# Tuning a minibinder against a bacterial FHA domain

The target was an FHA domain-containing protein from Gammaproteobacteria: MPAVLAQLVDGVIVHRFELNLGFTTIGRKPDNDIVIQDPAVSGAHAHIIAEQNKDFVDYIDVFVEDFGSTNGTFVNDLPAEKKHKLVHNDVVRIGFNDFKFLDDENADMTRTIHMASTDDI

The starting design was a 64-residue minibinder: NPIDWEAIYEEFQRIGKGLYRAVERAESEGDKELAGRLARAYPEHQVAFQQFLRQWAAELRRQQ

Folding the sequences together gives this model.
């Protein structure tokens, strides 16, 4: 499974955005990859950067970077003023929207979800 | 389960994107009064979308 940015509502994951290698744009404008319906979000608010790890080629490093948005981007309630590395379970806030970063680390258990859901005994 | 929550999510997204584009078009054509009226629909759409998301979250919580 690729890494995901999971939309949280009342502490529950409702929707998942899969993160591809390269850039995933986030903002209010319809041409963003992730479009947020929130007036507190800038038209071109932030992007996610997913890149292959140089030392461990099976791992993807993921960062969030704010584009000088009006209200900022936050990771675990602290401002993400620079290219901020995300780790599994970090919560990214953009406007009034929370997203949990789920690391593709669970892809080493890629087949755990398949096994649990299929009960292949 | 008859509810396709993801499909409804995508319809809310489509409507919100459409509202955004309609406002931009009215502004680009110089009709600020129309742009203002259309822009006022956006908060109402956002409220409805948030109510939908909370309903979906409540359903998922019940399944846990």
């Amino acid at each position: 499974m690729p890494a995901v940015l999971a939309q949280l509502v009342d502490g529950v994951i409702v929707h998942r955005f899969e993160l591809n290698l390269g850039f995933t744009t986030i903002g209010r404008k319809p041409d963003n990859d992730i479009v947020i319906q929130d007036p507190a979000v800038s038209g071109a608010h932030a992007h996610i950067i997913a890149e292959q790890n140089k030392d461990f080629v099976d791992y993807i490093d993921v960062f969030v970077e704010d584009f000088g948005s009006t209200n900022g981007t936050f990771v675990n309630d602290l401002p993400a003023e620079k290219k901020h590395k995300l780790v599994h379970n970090d919560v990214v806030r953009i406007g009034f929207n929370d997203f949990k970063f789920l690391d593709d680390e669970n892809a080493d258990m890629t087949r755990t979800i398949h096994m649990a859901s299929t009960d292949d005994i | 389960n008859p509810i396709d929550w993801e499909a409804i999510y995508e319809e809310f997204q489509r409507i919100g994107k459409g509202l955004y584009r309609a406002v931009e078009r009215a502004e680009s054509e110089g009709d600020k009064e129309l742009a203002g009226r259309l822009a006022r629909a956006y908060p109402e759409h956002q409220v409805a979308f948030q109510q939908f998301l909370r309903q979906w979250a409540a359903e998922l919580r019940r399944q846990q």

The site on the target combined a largely nonpolar strand surface (V9, V12, V14 and H15, with Q7 and the loop residue D10 nearby) and a more polar region (R28, K29, P30, V35, Q37, D38 and P39). Both binder helices reached across the two areas. All structures and binding effects here were computed, and none was tested experimentally.

Each mutant was made from the best design so far, called the parent sequence.

## 1. Positions 21, 49 and 50

The predicted verdict on R to A at position 21, F to L at position 49 and Q to M at position 50: binding worsened. A21 lost the arginine's packing against target P30, L49 still met target Q37, and M50 gave up a faint contact with target N97. Binder Y9 also lost its hydrogen bond to target Q7. No single mutation could be blamed.

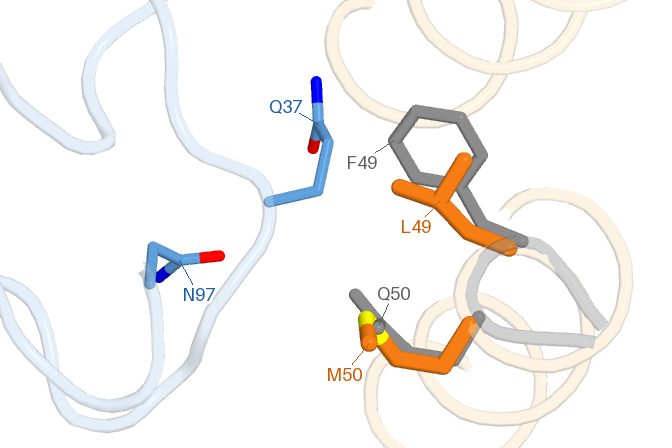
F to L at position 49 and Q to M at position 50 near target Q37 and N97, with old side chains gray, new ones orange and target residues blue. These views use one predicted model apiece and draw its polar contacts as dashes; the discussion ignores those that don't recur across predictions.

## 2. Position 46

What Q to M at position 46 did was boost predicted binding. The glutamine had rested on target P39, whereas methionine lay along Q37, D38 and P39. Its flexible, nonpolar chain probably followed the loop more closely. This mutant became the parent sequence.

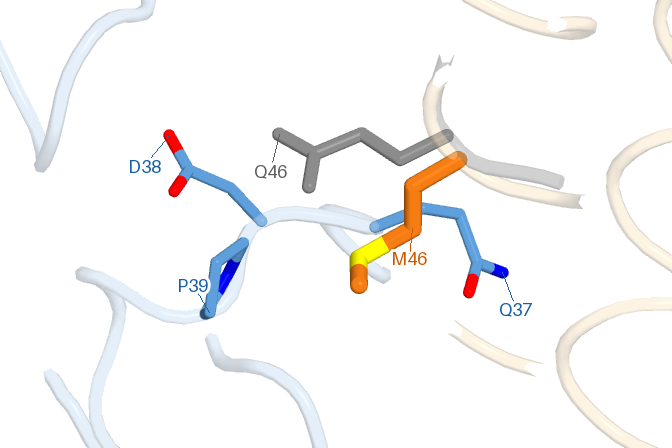
Q to M at position 46, with target Q37, D38 and P39.

## 3. Positions 7, 13 and 28

The verdict on A to G at position 7, Q to I at position 13 and S to A at position 28 was reduced binding in the model. Binder Q13 had hydrogen-bonded to target Q37 and the V35 backbone, while isoleucine managed only a backbone bond with Q37. Binder H45 also replaced Y42 as a partner of that glutamine. Positions 7 and 28 made no lasting contact, though glycine may have loosened the helix.

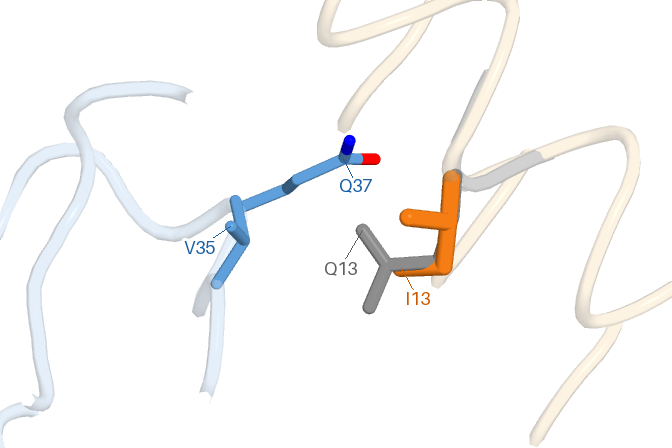
Q to I at position 13, with target V35 and Q37.

## 4. Position 9

The mutant with Y to S at position 9 was predicted to bind far less tightly than the parent sequence. The tyrosine had packed against target H15 and hydrogen-bonded to Q7. Serine was presumably too short for either job, but the mutant could not be placed reliably on the target.

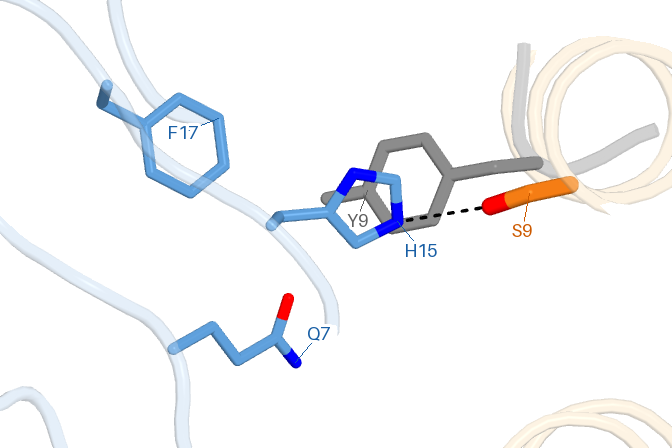
Y to S at position 9, with target Q7, H15 and F17.

## 5. Position 20

Following Y to W at position 20, the modeled complex was less stable. Both rings lay against target R28, K29 and P30, so the contacts did not explain the preference for tyrosine.

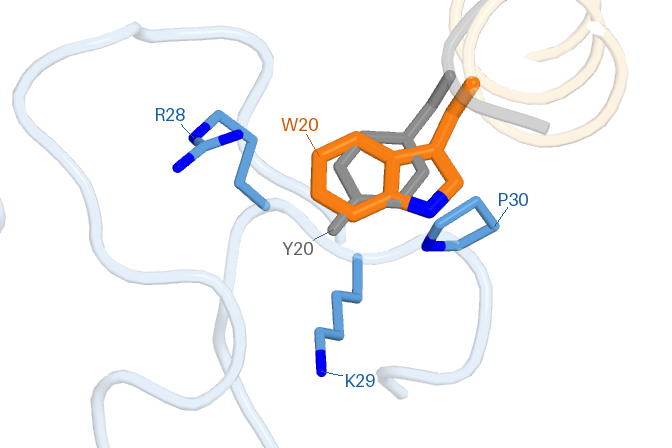
Y to W at position 20, with target R28, K29 and P30.

## 6. Position 17

Under K to N at position 17, predicted affinity hardly moved. Asparagine kept the contact with target P30 and traded packing against V35 for a hydrogen bond to Q37, perhaps an even exchange. The parent sequence kept its lysine.

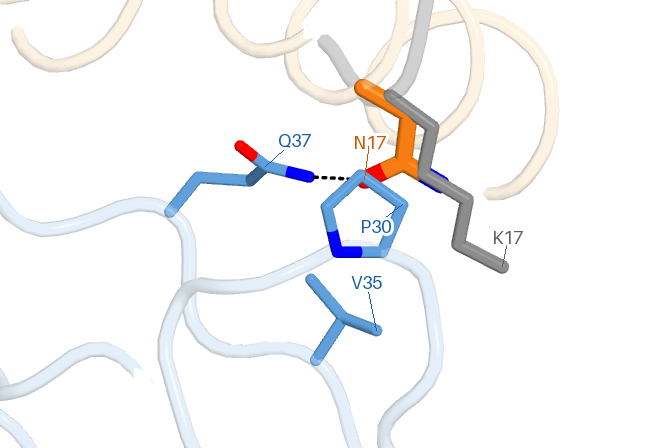
K to N at position 17, with target P30, V35 and Q37.

## 7. Positions 6, 49 and 57

The computed verdict on E to D at position 6, F to L at position 49 and A to L at position 57: binding worsened greatly. The original residues had contacted target H15, Q37 and the V9/V12 pair, respectively. No trustworthy arrangement emerged for the mutant, so crowding by leucine at 57 and the shorter reach of aspartate remained guesses.

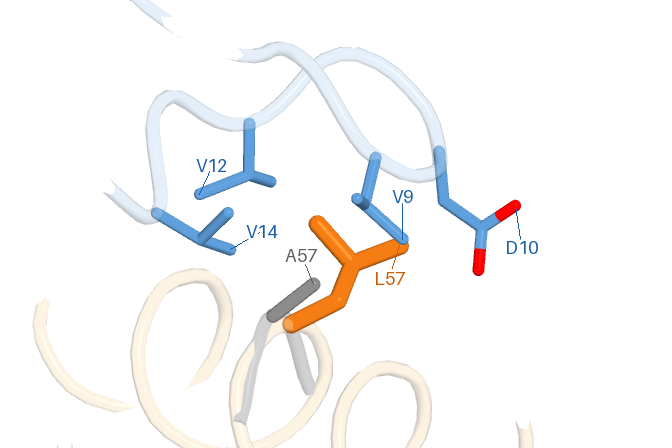
A to L at position 57, overlaid on the parent's pose, with target V9, D10, V12 and V14.

## 8. Positions 42, 50 and 54

What Y to F at position 42, Q to D at position 50 and R to Q at position 54 did was reduce predicted binding. Without a hydroxyl, F42 lost the hydrogen bond to target Q37, a plausible but unisolated cause. D50 lost a glancing contact with target V9, and position 54 still only brushed V9 and D10. New packing between binder W56 and target H15 did not compensate.

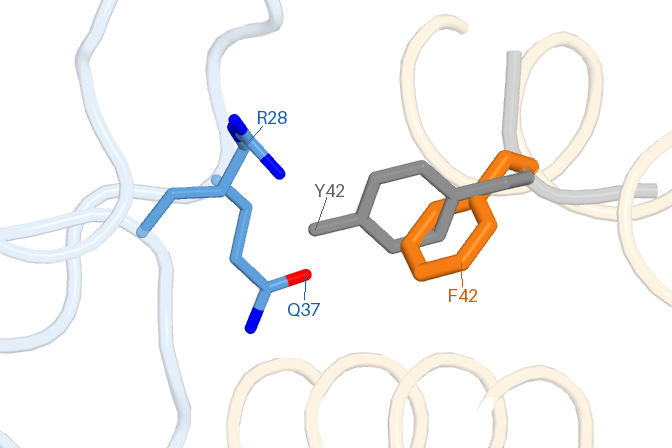
Y to F at position 42, with target R28 and Q37.

## 9. Positions 6, 42 and 57

The verdict on E to Y at position 6, Y to L at position 42 and A to G at position 57 was sharply reduced predicted binding. Y6 replaced a hydrogen bond to target H15 with packing, and L42 lost the bond to target Q37. G57 merely grazed target V12 and V14, where alanine had sat against V9 and V12. Binder L53 also left target V9. Gains elsewhere, including a salt bridge from binder R61 to target D10, apparently could not offset all this.

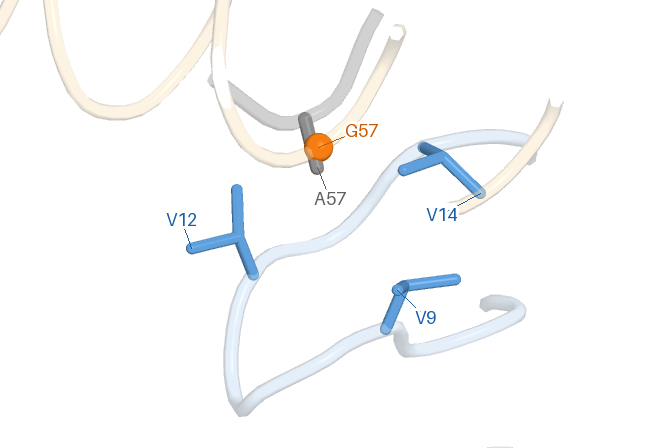
A to G at position 57, with target V9, V12 and V14.

## 10. Positions 43, 49 and 60

The mutant with P to S at position 43, F to M at position 49 and L to V at position 60 was predicted to bind more tightly than the parent sequence. M49 stayed against target Q37, and V60 kept target V12 but let go of V14. Binder Y42 and W56 gained packing against target R28 and H15, respectively, while binder Y9 lost its bond to target Q7 and A57 lost target V12.

Position 43 made no lasting contact, but removing a proline may have relaxed the second helix. The credit could not be divided, and all three mutations entered the parent sequence.

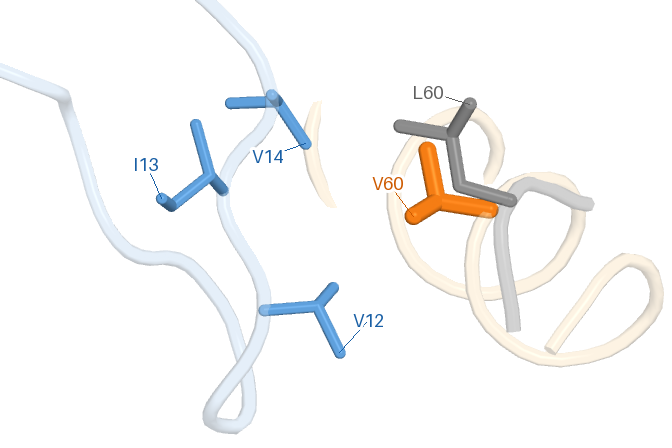
L to V at position 60, with target V12, I13 and V14.

## 11. Position 53

Following L to I at position 53, the modeled complex was far less stable. Both side chains packed against target V9, leaving the drop unexplained by contacts. Isoleucine branches closer to the backbone and may have suited the helix less well.

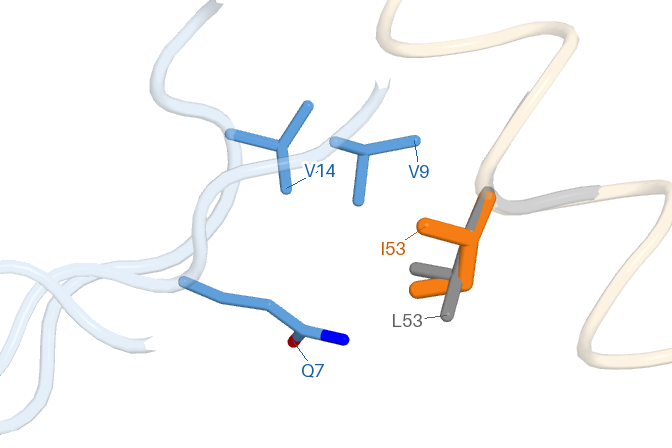
L to I at position 53, with target Q7, V9 and V14.

## 12. Position 17

Under K to V at position 17, predicted affinity moved downward. Valine kept target P30 but lost V35. Asparagine had done the same while adding a hydrogen bond, which suggested that valine suffered from offering nothing in return.

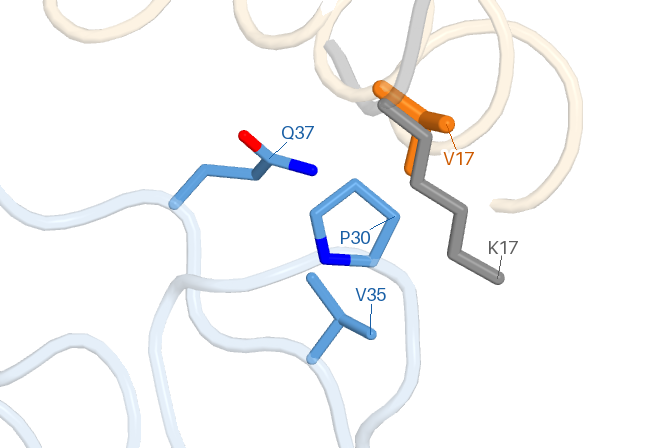
K to V at position 17, with target P30, V35 and Q37.

## 13. Position 6

The predicted verdict on E to G at position 6: binding worsened greatly. The glutamate's hydrogen bond to target H15 vanished, and binder Y42 came away from target R28. Both the missing bond and glycine's tendency to fray helices could have contributed.

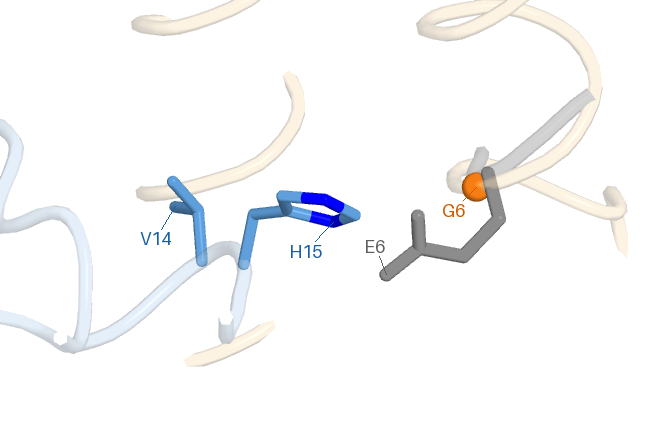
E to G at position 6, with target V14 and H15.

## 14. Position 9

What Y to E at position 9 did was cut predicted binding severely, leaving no dependable model of the complex. In this parent sequence the tyrosine packed against target H15 without bonding to Q7. Together with the serine result, that pointed to the ring as the important feature.

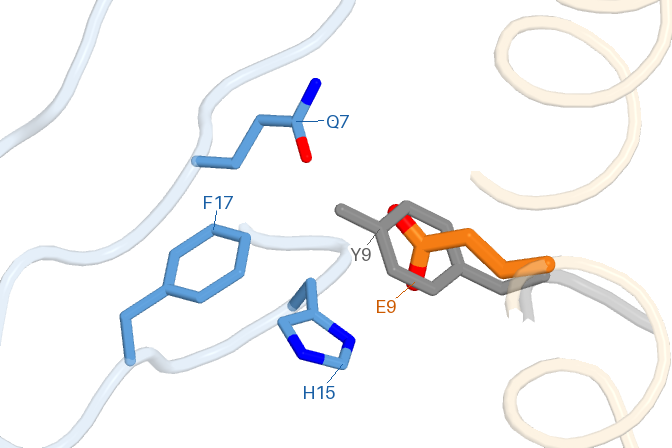
Y to E at position 9, with target Q7, H15 and F17.

## 15. Positions 13, 37 and 47

The verdict on Q to I at position 13, R to K at position 37 and V to A at position 47 was reduced computed binding. I13 again lost the bond to the target's V35 backbone and made only a backbone bond with Q37, which again switched from binder Y42 to H45. Binder positions 37 and 47 had no lasting target contact before or after.

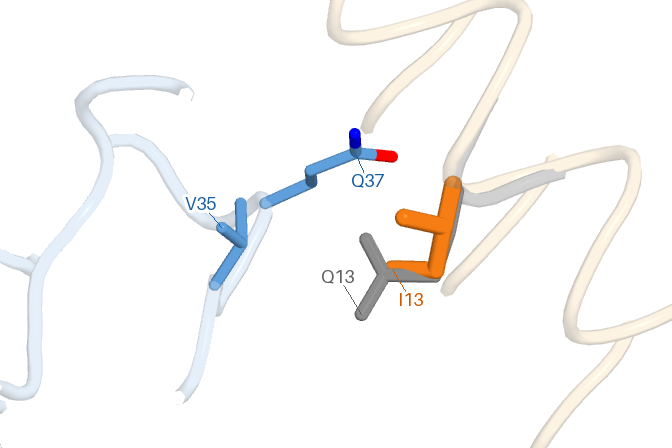
Q to I at position 13, with target V35 and Q37.

## 16. Position 61

The mutant with R to N at position 61 was predicted to bind far less tightly than the parent sequence. Arginine had hydrogen-bonded to the backbone of target D10. Asparagine, probably too short to span that gap, only skimmed D10 and V12. Binder Y42 also lost its packing against target R28.

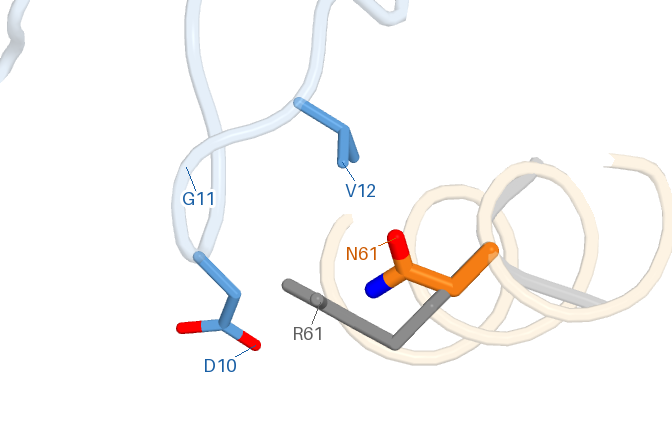
R to N at position 61, with target D10, G11 and V12.

## 17. Positions 13, 37 and 50

Following Q to I at position 13, R to K at position 37 and Q to K at position 50, the modeled complex was less stable. I13 packed against target Q37 and made a backbone bond with it, but lost V35. Binder Y42 lost target R28 and Q37, with binder H45 bonding to the latter instead. Neither new lysine engaged the target. Isoleucine 13 was the common suspect in mutants 3, 15 and 17, though it was never tested alone.

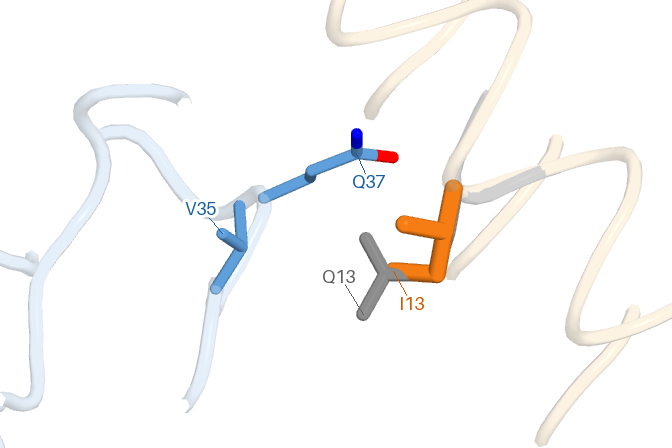
Q to I at position 13, with target V35 and Q37.

## 18. Position 46

Under M to Q at position 46, predicted affinity fell steeply. The restored glutamine touched target Q37 but gave up D38 and P39, and binder Y42 lost target R28. This reversal of mutant 2 supported the value of methionine's broad coverage of the loop.

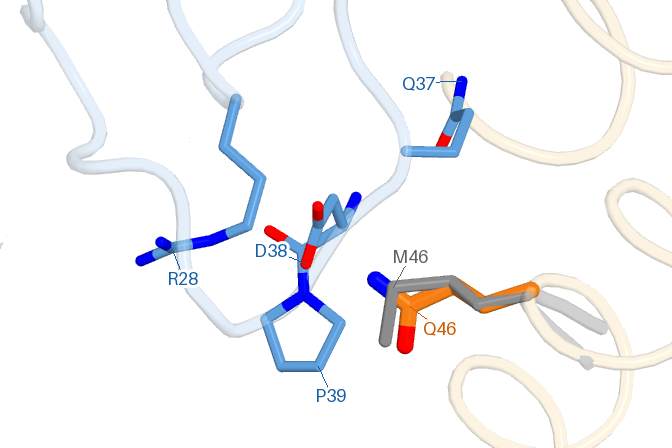
M to Q at position 46, with target R28, Q37, D38 and P39.

## 19. Positions 9, 10 and 54

The predicted verdict on Y to W at position 9, E to P at position 10 and R to K at position 54: binding worsened greatly. W9 reached target F17 as well as H15, but P10 lost a light touch on target H15, and binder L53 left target V9. Position 54 stayed marginal. Proline may have distorted the first helix, so tryptophan could not be judged separately.

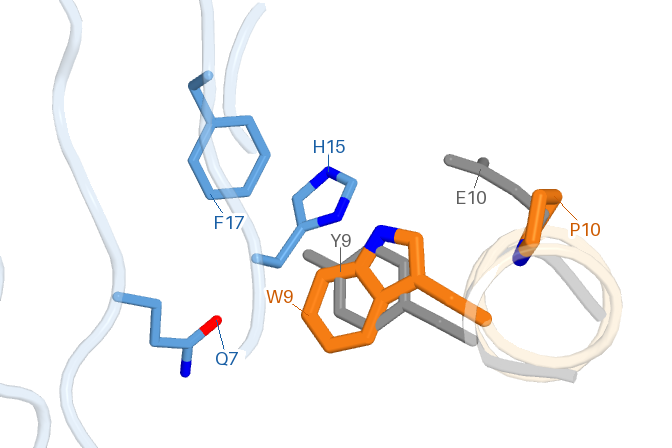
Y to W at position 9 and E to P at position 10, with target Q7, H15 and F17.

## What this target wants

The best design was mutant 10, predicted to bind far better than the start, with a confidently modeled interface. It carried P to S at position 43, Q to M at position 46, F to M at position 49 and L to V at position 60.

Its sequence was: NPIDWEAIYEEFQRIGKGLYRAVERAESEGDKELAGRLARAYSEHMVAMQQFLRQWAAEVRRQQ

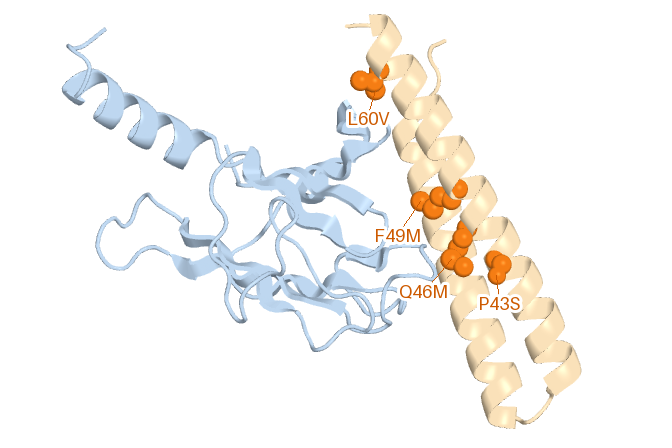
The final complex, with the target pale blue, the binder pale orange and side chains that differ from the start as orange spheres.

Around the target's polar region, the predictions favored hydrogen bonds flanked by flexible packing. Binder Q13 and Y42 bonded to target Q37, while M46, the one gain traced to a single mutation, covered that loop alongside M49. Against target R28 to P30, binder position 20 did better with tyrosine than tryptophan, and nearby position 17 accepted lysine or asparagine more readily than valine.

Along the strands, they favored E6 and an aromatic Y9 against target H15, leucine at 53 against target V9, and a long hydrogen-bond donor, R61, reaching the target's D10 backbone. Binder W56, A57 and V60 completed the cover over the target's valines.

The predictions argued against shortening binder residues 6 or 61, removing the ring at 9, or placing isoleucine at 53. With less certainty, because those mutations came in groups, they also disfavored losing the polar groups at 13 and 42, replacing the alanine at 57, and adding glycine or proline within the helices.